# Tuning a nanobody against a Paenibacillus sigma subunit

The starting design was a nanobody modelled against RNA polymerase subunit sigma from Paenibacillus, gripping it mainly through CDR2 and CDR3. Every structure and binding outcome described here was computed rather than measured.

Target sequence: MENELQVLMNNYNCVENTFIHKLSEESFFDFPSFWDYYNSVRVVIKETIDKPLDREISRAISFTHAKILEHIIWEYSDNNLGQIKNFPFDKLHLIIERLSFLVDGYFQGYLIDESNFDEELQNPLFNENV

Starting nanobody: QVQLVESGGGLVQPGGSLRLSCAASGIDLDHTLVGWYRQAPGKQRELVARSISREFPKYADSVKGRFTISRDNDKSTVYLQMNSLKPEDTAVYYCNIKSILVDAPDKQDSWGQGTQVTVSS

Here is the predicted structure of the unmutated complex.
């Protein structure tokens, strides 16, 4: 968990080479770092599911989620369309769905089995042809 | 024990509408994948609609824009609204409910016995 918690905190702090840094500072939607973030948060949830909520982890998850949503909203504004390179317009609803369950899962104490999500967006950690 | 009871099937003319219901007992619909499948004679069972969230249900291409899956978790009921029905929609329709949690005590699918939908002029 210590590595995964560091990935979460580095995204929250917009550290270089994180998904958030690439999204915010480099205007690029990088799928490998998105999945590194997403899967790291899944590990944090799994390791903390039976523990009281930690204020710092809760803040990092909530504000990182909000930052991602802010960039999505900005891409659909009338005066800023198309500013993020590699932006996944055709799969955005699947990304939003995953992130919503991730955040709710942290606060409610559950984890979704990735095989139940739409195969059009496949988590490479759980990538099976089914 | 999980039990699913489908209802609302019947005979309808092309262009008509039907609303299927699936009453679930023994399971909390929170954190479930709910789905409707259908099987025509001599064909394999196929996905019609499924949902793990209300915002982004998935539909078979053949029913998009005509069918709507919904659920009422407080009533433990899943619905399929079928509009603009065509003879090709004739099949037995099955409700399916599955826990989506990694720690679920029962990870096996639950199925109903099906309800017949016949679209004929």
């Amino acid at each position: 968990m210590e590595n995964e918690l560091q990935v979460l905190m580095n995204n929250y702090n917009c550290v270089e080479n994180t998904f958030i840094h690439k999204l915010s500072e480099e205007s690029f939607f990088d799928f490998p770092s998105f999945w590194d973030y997403y899967n790291s948060v899944r590990v944090v949830i799994k390791e903390t599911i039976d523990k009281p909520l930690d204020r710092e982890i809760s803040r990092a998850i909530s504000f990182t989620h909000a930052k991602i949503l802010e960039h999505i909203i900005w891409e659909y504004s009338d005066n800023n369309l198309g500013q993020i390179k590699n932006f996944p317009f055709d799969k955005l609803h699947l990304i939003i769905e995953r992130l919503s369950f991730l955040v709710d899962g942290y606060f409610q104490g559950y984890l979704i089995d990735e095989s139940n999500f739409d195969e059009e967006l496949q988590n490479p950690l759980f990538n099976e042809n089914v | 024990q999980v039990q699913l009871v489908e209802s609302g099937g019947g005979l309808v003319q092309p262009g008509g509408s039907l609303r299927l219901s699936c009453a679930a007992s023994g399971i909390d619909l929170d954190h479930t994948l709910v789905g409707w499948y259908r099987q025509a004679p001599g064909k394999q069972r196929e996905l019609v609609a499924r949902s793990i969230s209300r915002e982004f249900p998935k539909y078979a291409d053949s029913v998009k824009g005509r069918f709507t899956i919904s659920r009422d978790n407080d009533k433990s009921t899943v619905y399929l609204q079928m509009n603009s029905l065509k003879p090709e929609d004739t099949a037995v329709y099955y409700c399916n409910i599955k826990s989506i949690l990694v720690d679920a005590p029962d990870k096996q699918d639950s199925w109903g016995q099906g309800t017949q939908v016949t679209v004929s002029s």

Numbering is sequential along each chain and follows no antibody scheme. In CDR2, Ile52 rested against target Phe101 and Phe117, while Ser53, Phe56 and Lys58 met target Glu97, His93 and Asp118, respectively. In CDR3, Ile100 and Val102 formed backbone hydrogen bonds with a target loop, and Lys98 hydrogen-bonded to target Asn116. The nanobody's His31 and Leu101 both touched target Tyr110.

Each step modified the template, meaning the best design so far.

## Step 1: I52L and I100L

Substituting I52L in CDR2 and I100L in CDR3 lowered predicted affinity. Leu52 kept both target phenylalanines and reached target Glu97, while Leu100 added a hydrogen bond from its backbone to target Asn116. These added contacts did not explain the loss, and the starting design remained the template.

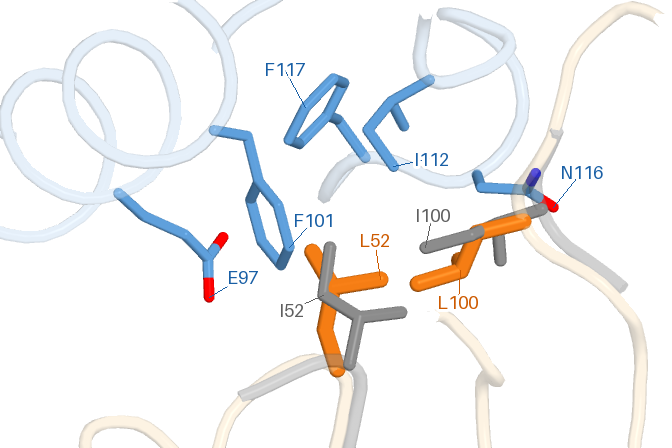
I52L and I100L, with old side chains in gray, new ones in orange, and target Glu97, Phe101, Ile112, Asn116 and Phe117 in blue. Each close-up shows one of several predicted models, with close polar atoms joined by dashes; the text follows the consensus of the predictions, so the two can differ.

## Step 2: I52V and K58G

The CDR2 pair I52V and K58G gave a large predicted loss. The complex could not be modelled reliably. Valine shortened the side chain facing the target's phenylalanines, and glycine removed the charge that had paired with target Asp118, so either could have contributed.

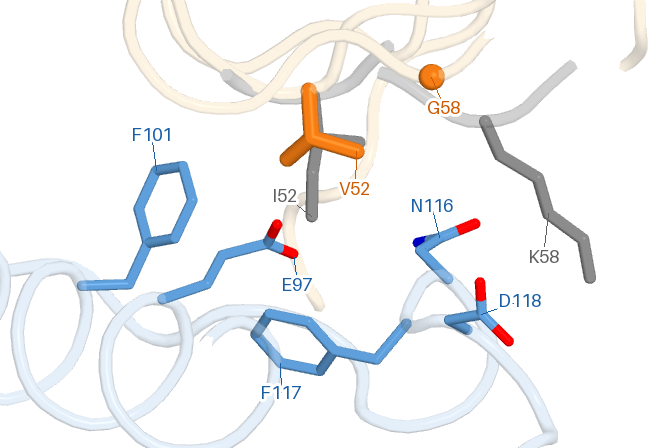
I52V and K58G beside target Phe101, Phe117 and Asp118.

## Step 3: R50Q and S53T

R50Q and S53T, both in CDR2, made a poorer predicted binder. Arg50 had grazed the target from Asn116 to Glu119, whereas Gln50 found no lasting partner. Thr53 still touched target Phe101 but lacked serine's hydrogen bond to target Glu97. Losing a bond and a positive charge near acidic residues may have been costly.

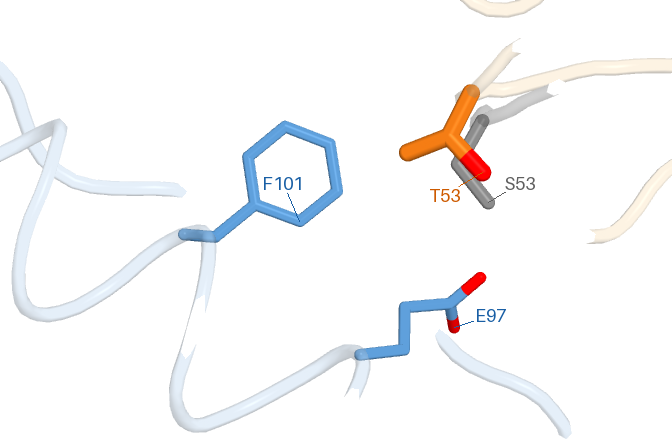
S53T beside target Glu97 and Phe101.

## Step 4: F56G and D103T

Combining F56G in CDR2 with D103T in CDR3 was predicted to weaken binding sharply. No dependable placement emerged. Asp103 had lacked a steady partner, so deleting the ring that lay against target His93 seemed the likelier cause, though it was not tested alone.

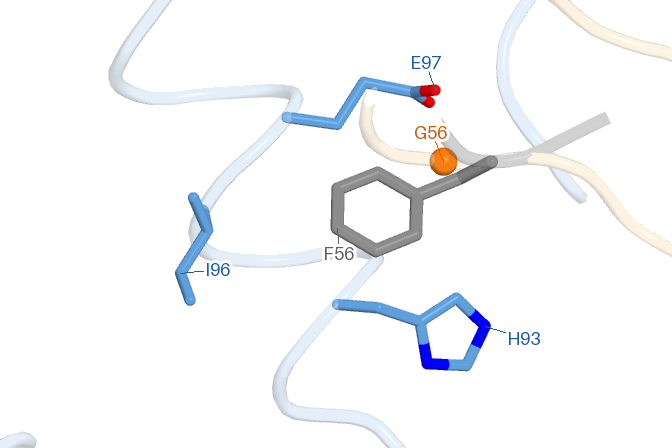
F56G beside target His93, Ile96 and Glu97.

## Step 5: I52L and F56L

With I52L and F56L, predicted affinity was lower. Leu52 preserved the contacts of isoleucine, but Leu56 only brushed target His93, and the nanobody's Lys58 lost its packing against target Asp118. Leucine at 56 may have covered the target helix less well than a flat ring.

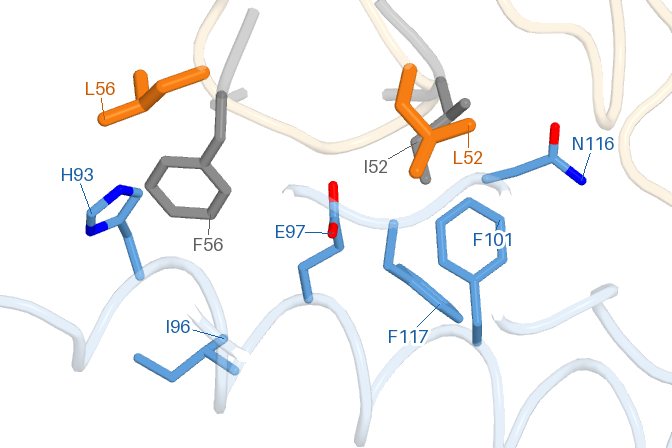
I52L and F56L near target His93, Phe101 and Phe117.

## Step 6: I52L and I100V

I52L with I100V produced a predicted gain and became the template. Both residues retained their partners, the Val100 backbone gained a hydrogen bond to target Asn116, and Ser53 settled against target Glu97.

Step 1 differed only in having leucine at 100 and made that same bond. Valine's advantage over leucine therefore probably lay elsewhere, perhaps in its compact, beta-branched shape, which suits an extended backbone.

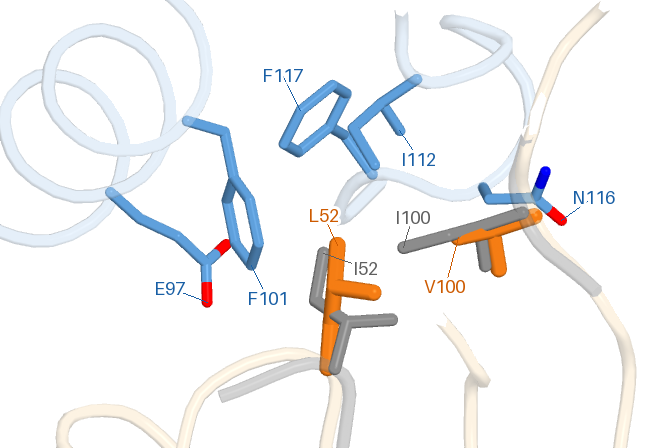
I52L and I100V near target Phe101, Ile112, Asn116 and Phe117.

## Step 7: F56D and V102I

F56D in CDR2 and V102I in CDR3 were expected to reduce affinity greatly. Asp56 touched target His93 but lost Ile96, which the template's ring had also reached. The nanobody also lost its Ser53 hydrogen bond and Lys58 packing, while Ile102 kept valine's contacts. Repulsion between aspartate and target Glu97 may have unsettled CDR2.

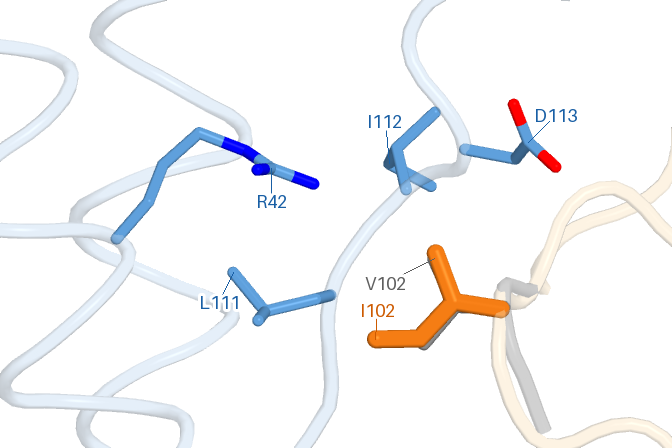
V102I beside target Leu111, Ile112 and Asp113.

## Step 8: S53T and D103E

The substitutions S53T and D103E brought a predicted loss. This time Thr53 maintained the hydrogen bond to target Glu97, so the broken bond in step 3 could not account for both threonine results. Glu103 stayed unengaged, and the only contact lost ran from the Val100 backbone to target Asn116.

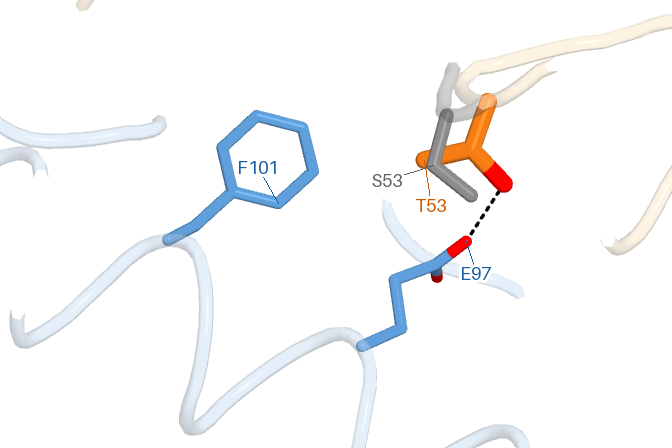
S53T with target Glu97 and Phe101.

## Step 9: L52N and F56L

L52N together with F56L made a much poorer predicted binder, with no trustworthy model of the complex. Asparagine put a polar amide where leucine had met target Phe101 and Phe117, plausibly a poor match for those oily rings. Losing the aromatic side chain at 56 may have compounded it.

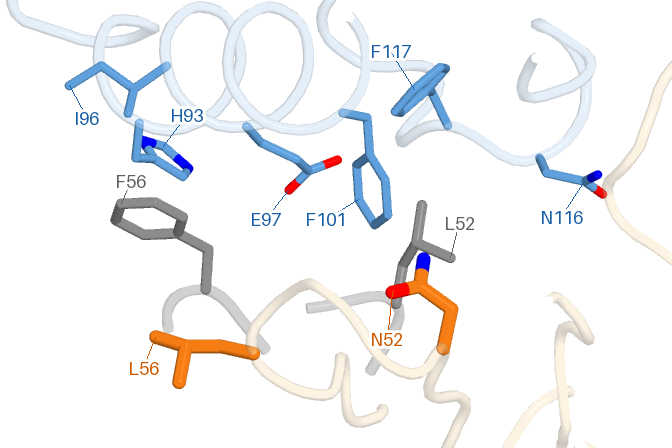
L52N and F56L near target His93, Ile96, Phe101 and Phe117.

## Step 10: K98Y and S99Q

After K98Y and S99Q in CDR3, predicted affinity was far lower. Lys98 had hydrogen-bonded to target Asn116, which Ser99 had only skimmed. Bulkier side chains might have crowded this spot, but the variant's position on the target was too uncertain to tell.

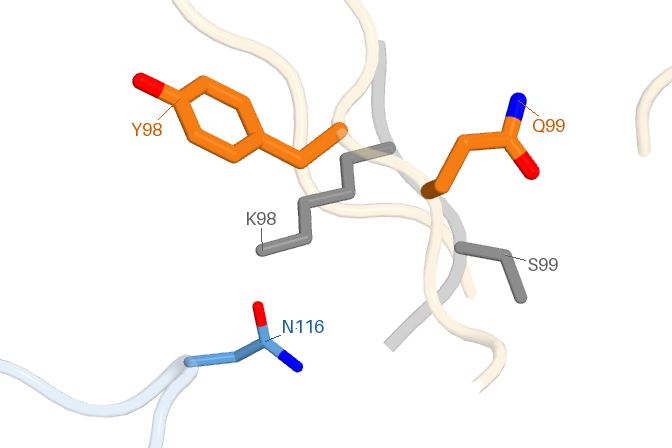
K98Y and S99Q near target Asn116, with the variant overlaid on the template's pose.

## Step 11: K58R and L101F

K58R in CDR2 and L101F in CDR3 were predicted to weaken binding. The template's Lys58 had formed salt bridges with target Asp118 and Glu119, whereas Arg58 scarcely reached Asp118. The nanobody's new Phe101 stayed against target Tyr110, to which His31 gained a hydrogen bond. The lost charge pairs apparently mattered more.

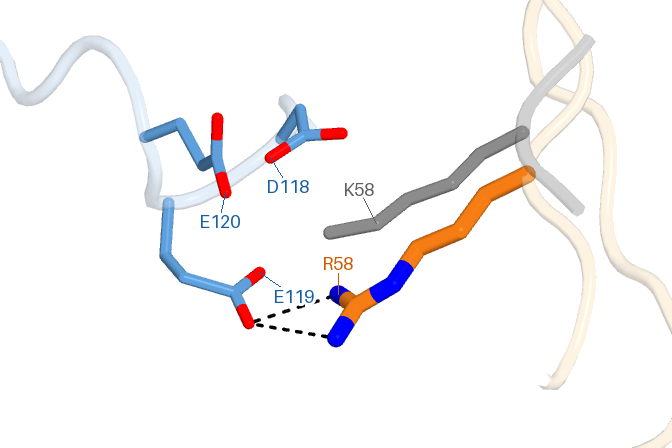
K58R beside target Asp118, Glu119 and Glu120.

## Step 12: L52V and V102I

Pairing L52V with V102I led to a large predicted loss. Val52 reached target Phe101 but no longer Phe117, and Ser53 lost its packing against target Glu97. Ile102 again reproduced valine's contacts, suggesting that position 52 needed enough length to span both rings.

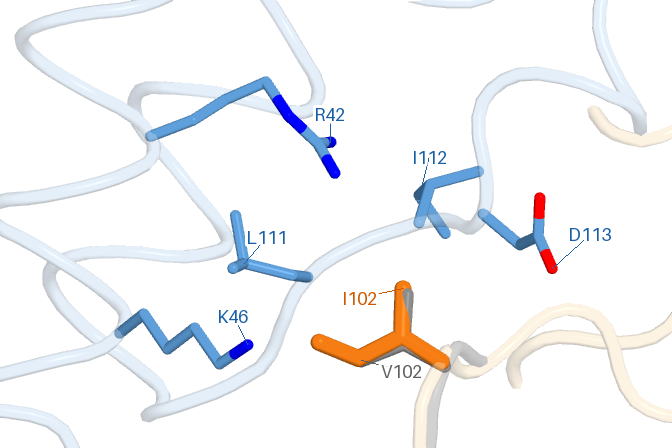
V102I near target Arg42, Lys46, Leu111 and Asp113.

## Step 13: S53H and V102I

S53H and V102I yielded a poorer predicted binder. His53 lay against target Glu97 and Phe101 without serine's hydrogen bond, a possible reason for the drop. Ile102 showed no change in contacts, although a cost from its extra bulk could not be excluded.

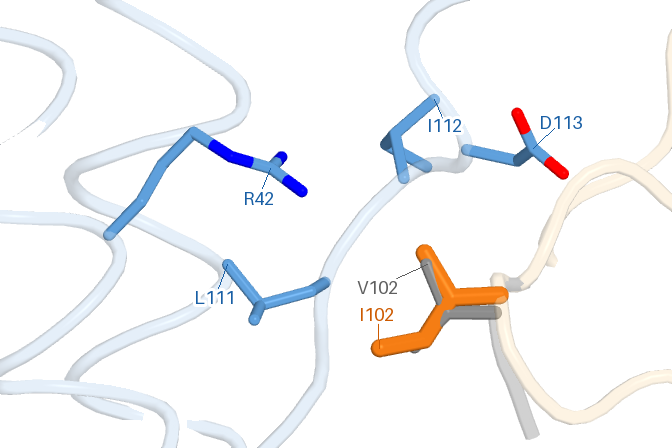
V102I with target Arg42, Leu111, Ile112 and Asp113.

## Step 14: L33R and K98R

L33R in CDR1 and K98R in CDR3 were expected to enhance affinity, and both entered the template. Leu33 had hardly reached target Asn116, but Arg33 hydrogen-bonded to its backbone. Arg98 preserved lysine's bond to the same residue. Long, positive hydrogen-bond donors probably suited this acidic neighborhood, though neither substitution could be credited alone.

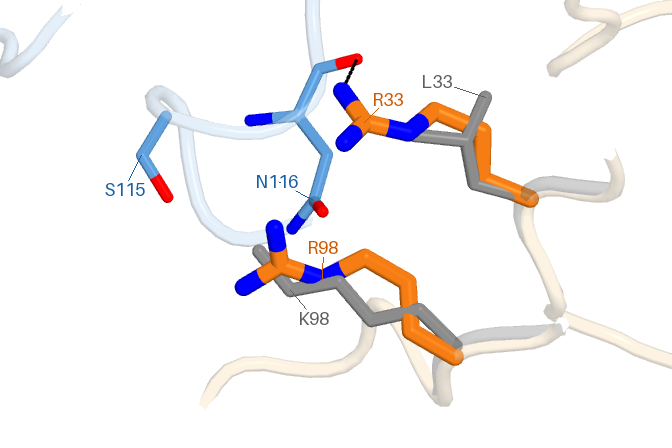
L33R and K98R beside target Ser115 and Asn116.

## Step 15: L52W and F56N

With L52W and F56N, predicted affinity was much lower. Trp52 added contacts with target Ile112 and Asn116, but Asn56 disengaged, and the nanobody's Glu55 met target His93 and Glu97 instead. The Arg33 hydrogen bond disappeared, as did the template's salt bridge from Arg50 to target Glu119. Extra bulk at 52, the missing ring at 56, or both may have shifted the fit.

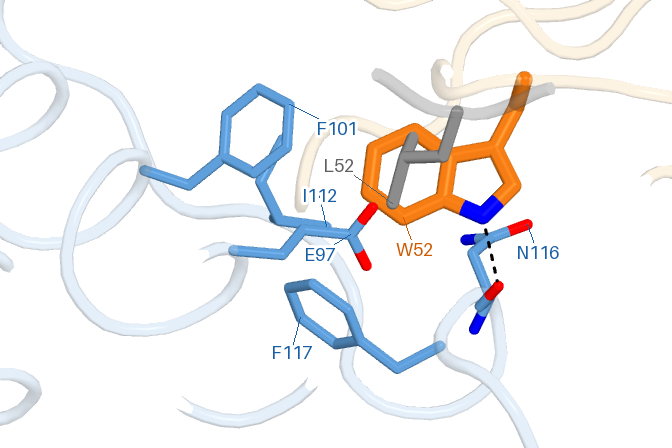
L52W among target Phe101, Ile112, Asn116 and Phe117.

## Step 16: R50H and L101M

R50H in CDR2 and L101M in CDR3 were predicted to weaken binding substantially. Met101 still lay against target Tyr110, but His50 did not replace arginine's salt bridge to target Glu119, and Arg33 lost its hydrogen bond. Histidine, shorter and mostly neutral, probably served this acidic loop poorly.

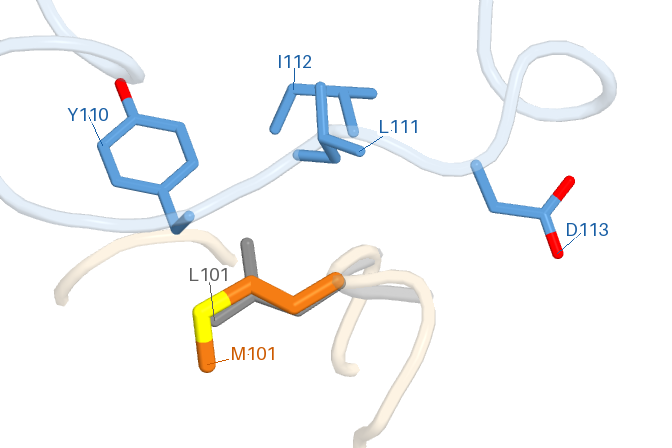
L101M beside target Tyr110, Leu111, Ile112 and Asp113.

## The final design

The best design came from step 14 and carried L33R, I52L, K98R and I100V. It was a far better predicted binder than the starting nanobody, with a confidently modelled interface.

Final sequence: QVQLVESGGGLVQPGGSLRLSCAASGIDLDHTRVGWYRQAPGKQRELVARSLSREFPKYADSVKGRFTISRDNDKSTVYLQMNSLKPEDTAVYYCNIRSVLVDAPDKQDSWGQGTQVTVSS

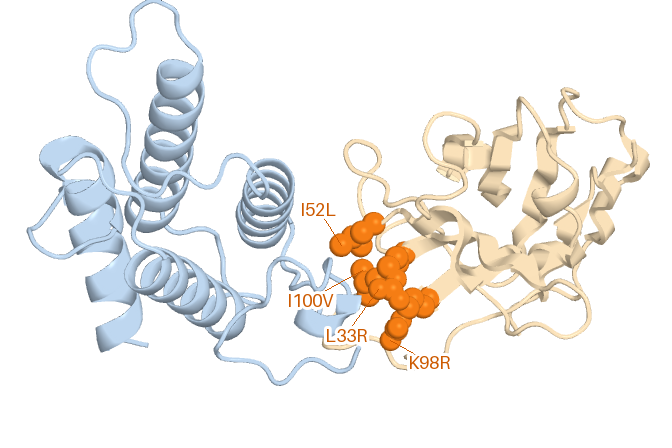
The final complex, with the target in pale blue, the nanobody in pale orange, and the L33R, I52L, K98R and I100V side chains as orange spheres.

## What this target wants from a binder

Substitutions came in pairs, so most preferences at single positions remained inferences. In CDR2, the predictions favored a medium-sized hydrophobic Leu52 spanning target Phe101 and Phe117, a small Ser53 donating a hydrogen bond to target Glu97, and an aromatic Phe56 over target His93 and Ile96. In CDR3, they favored compact Val100 and Val102, paired through their backbones with target Asp113 and Leu111, while Leu101 joined CDR1's His31 against target Tyr110.

Around that core, the predictions favored positive side chains: Arg33 and Arg98 at target Asn116, Arg50 at target Glu119, and Lys58 at target Asp118. They argued against removing the ring at 56, placing valine, asparagine or tryptophan at 52, enlarging 53 or 102, and giving up the charges at 50, 58 or 98.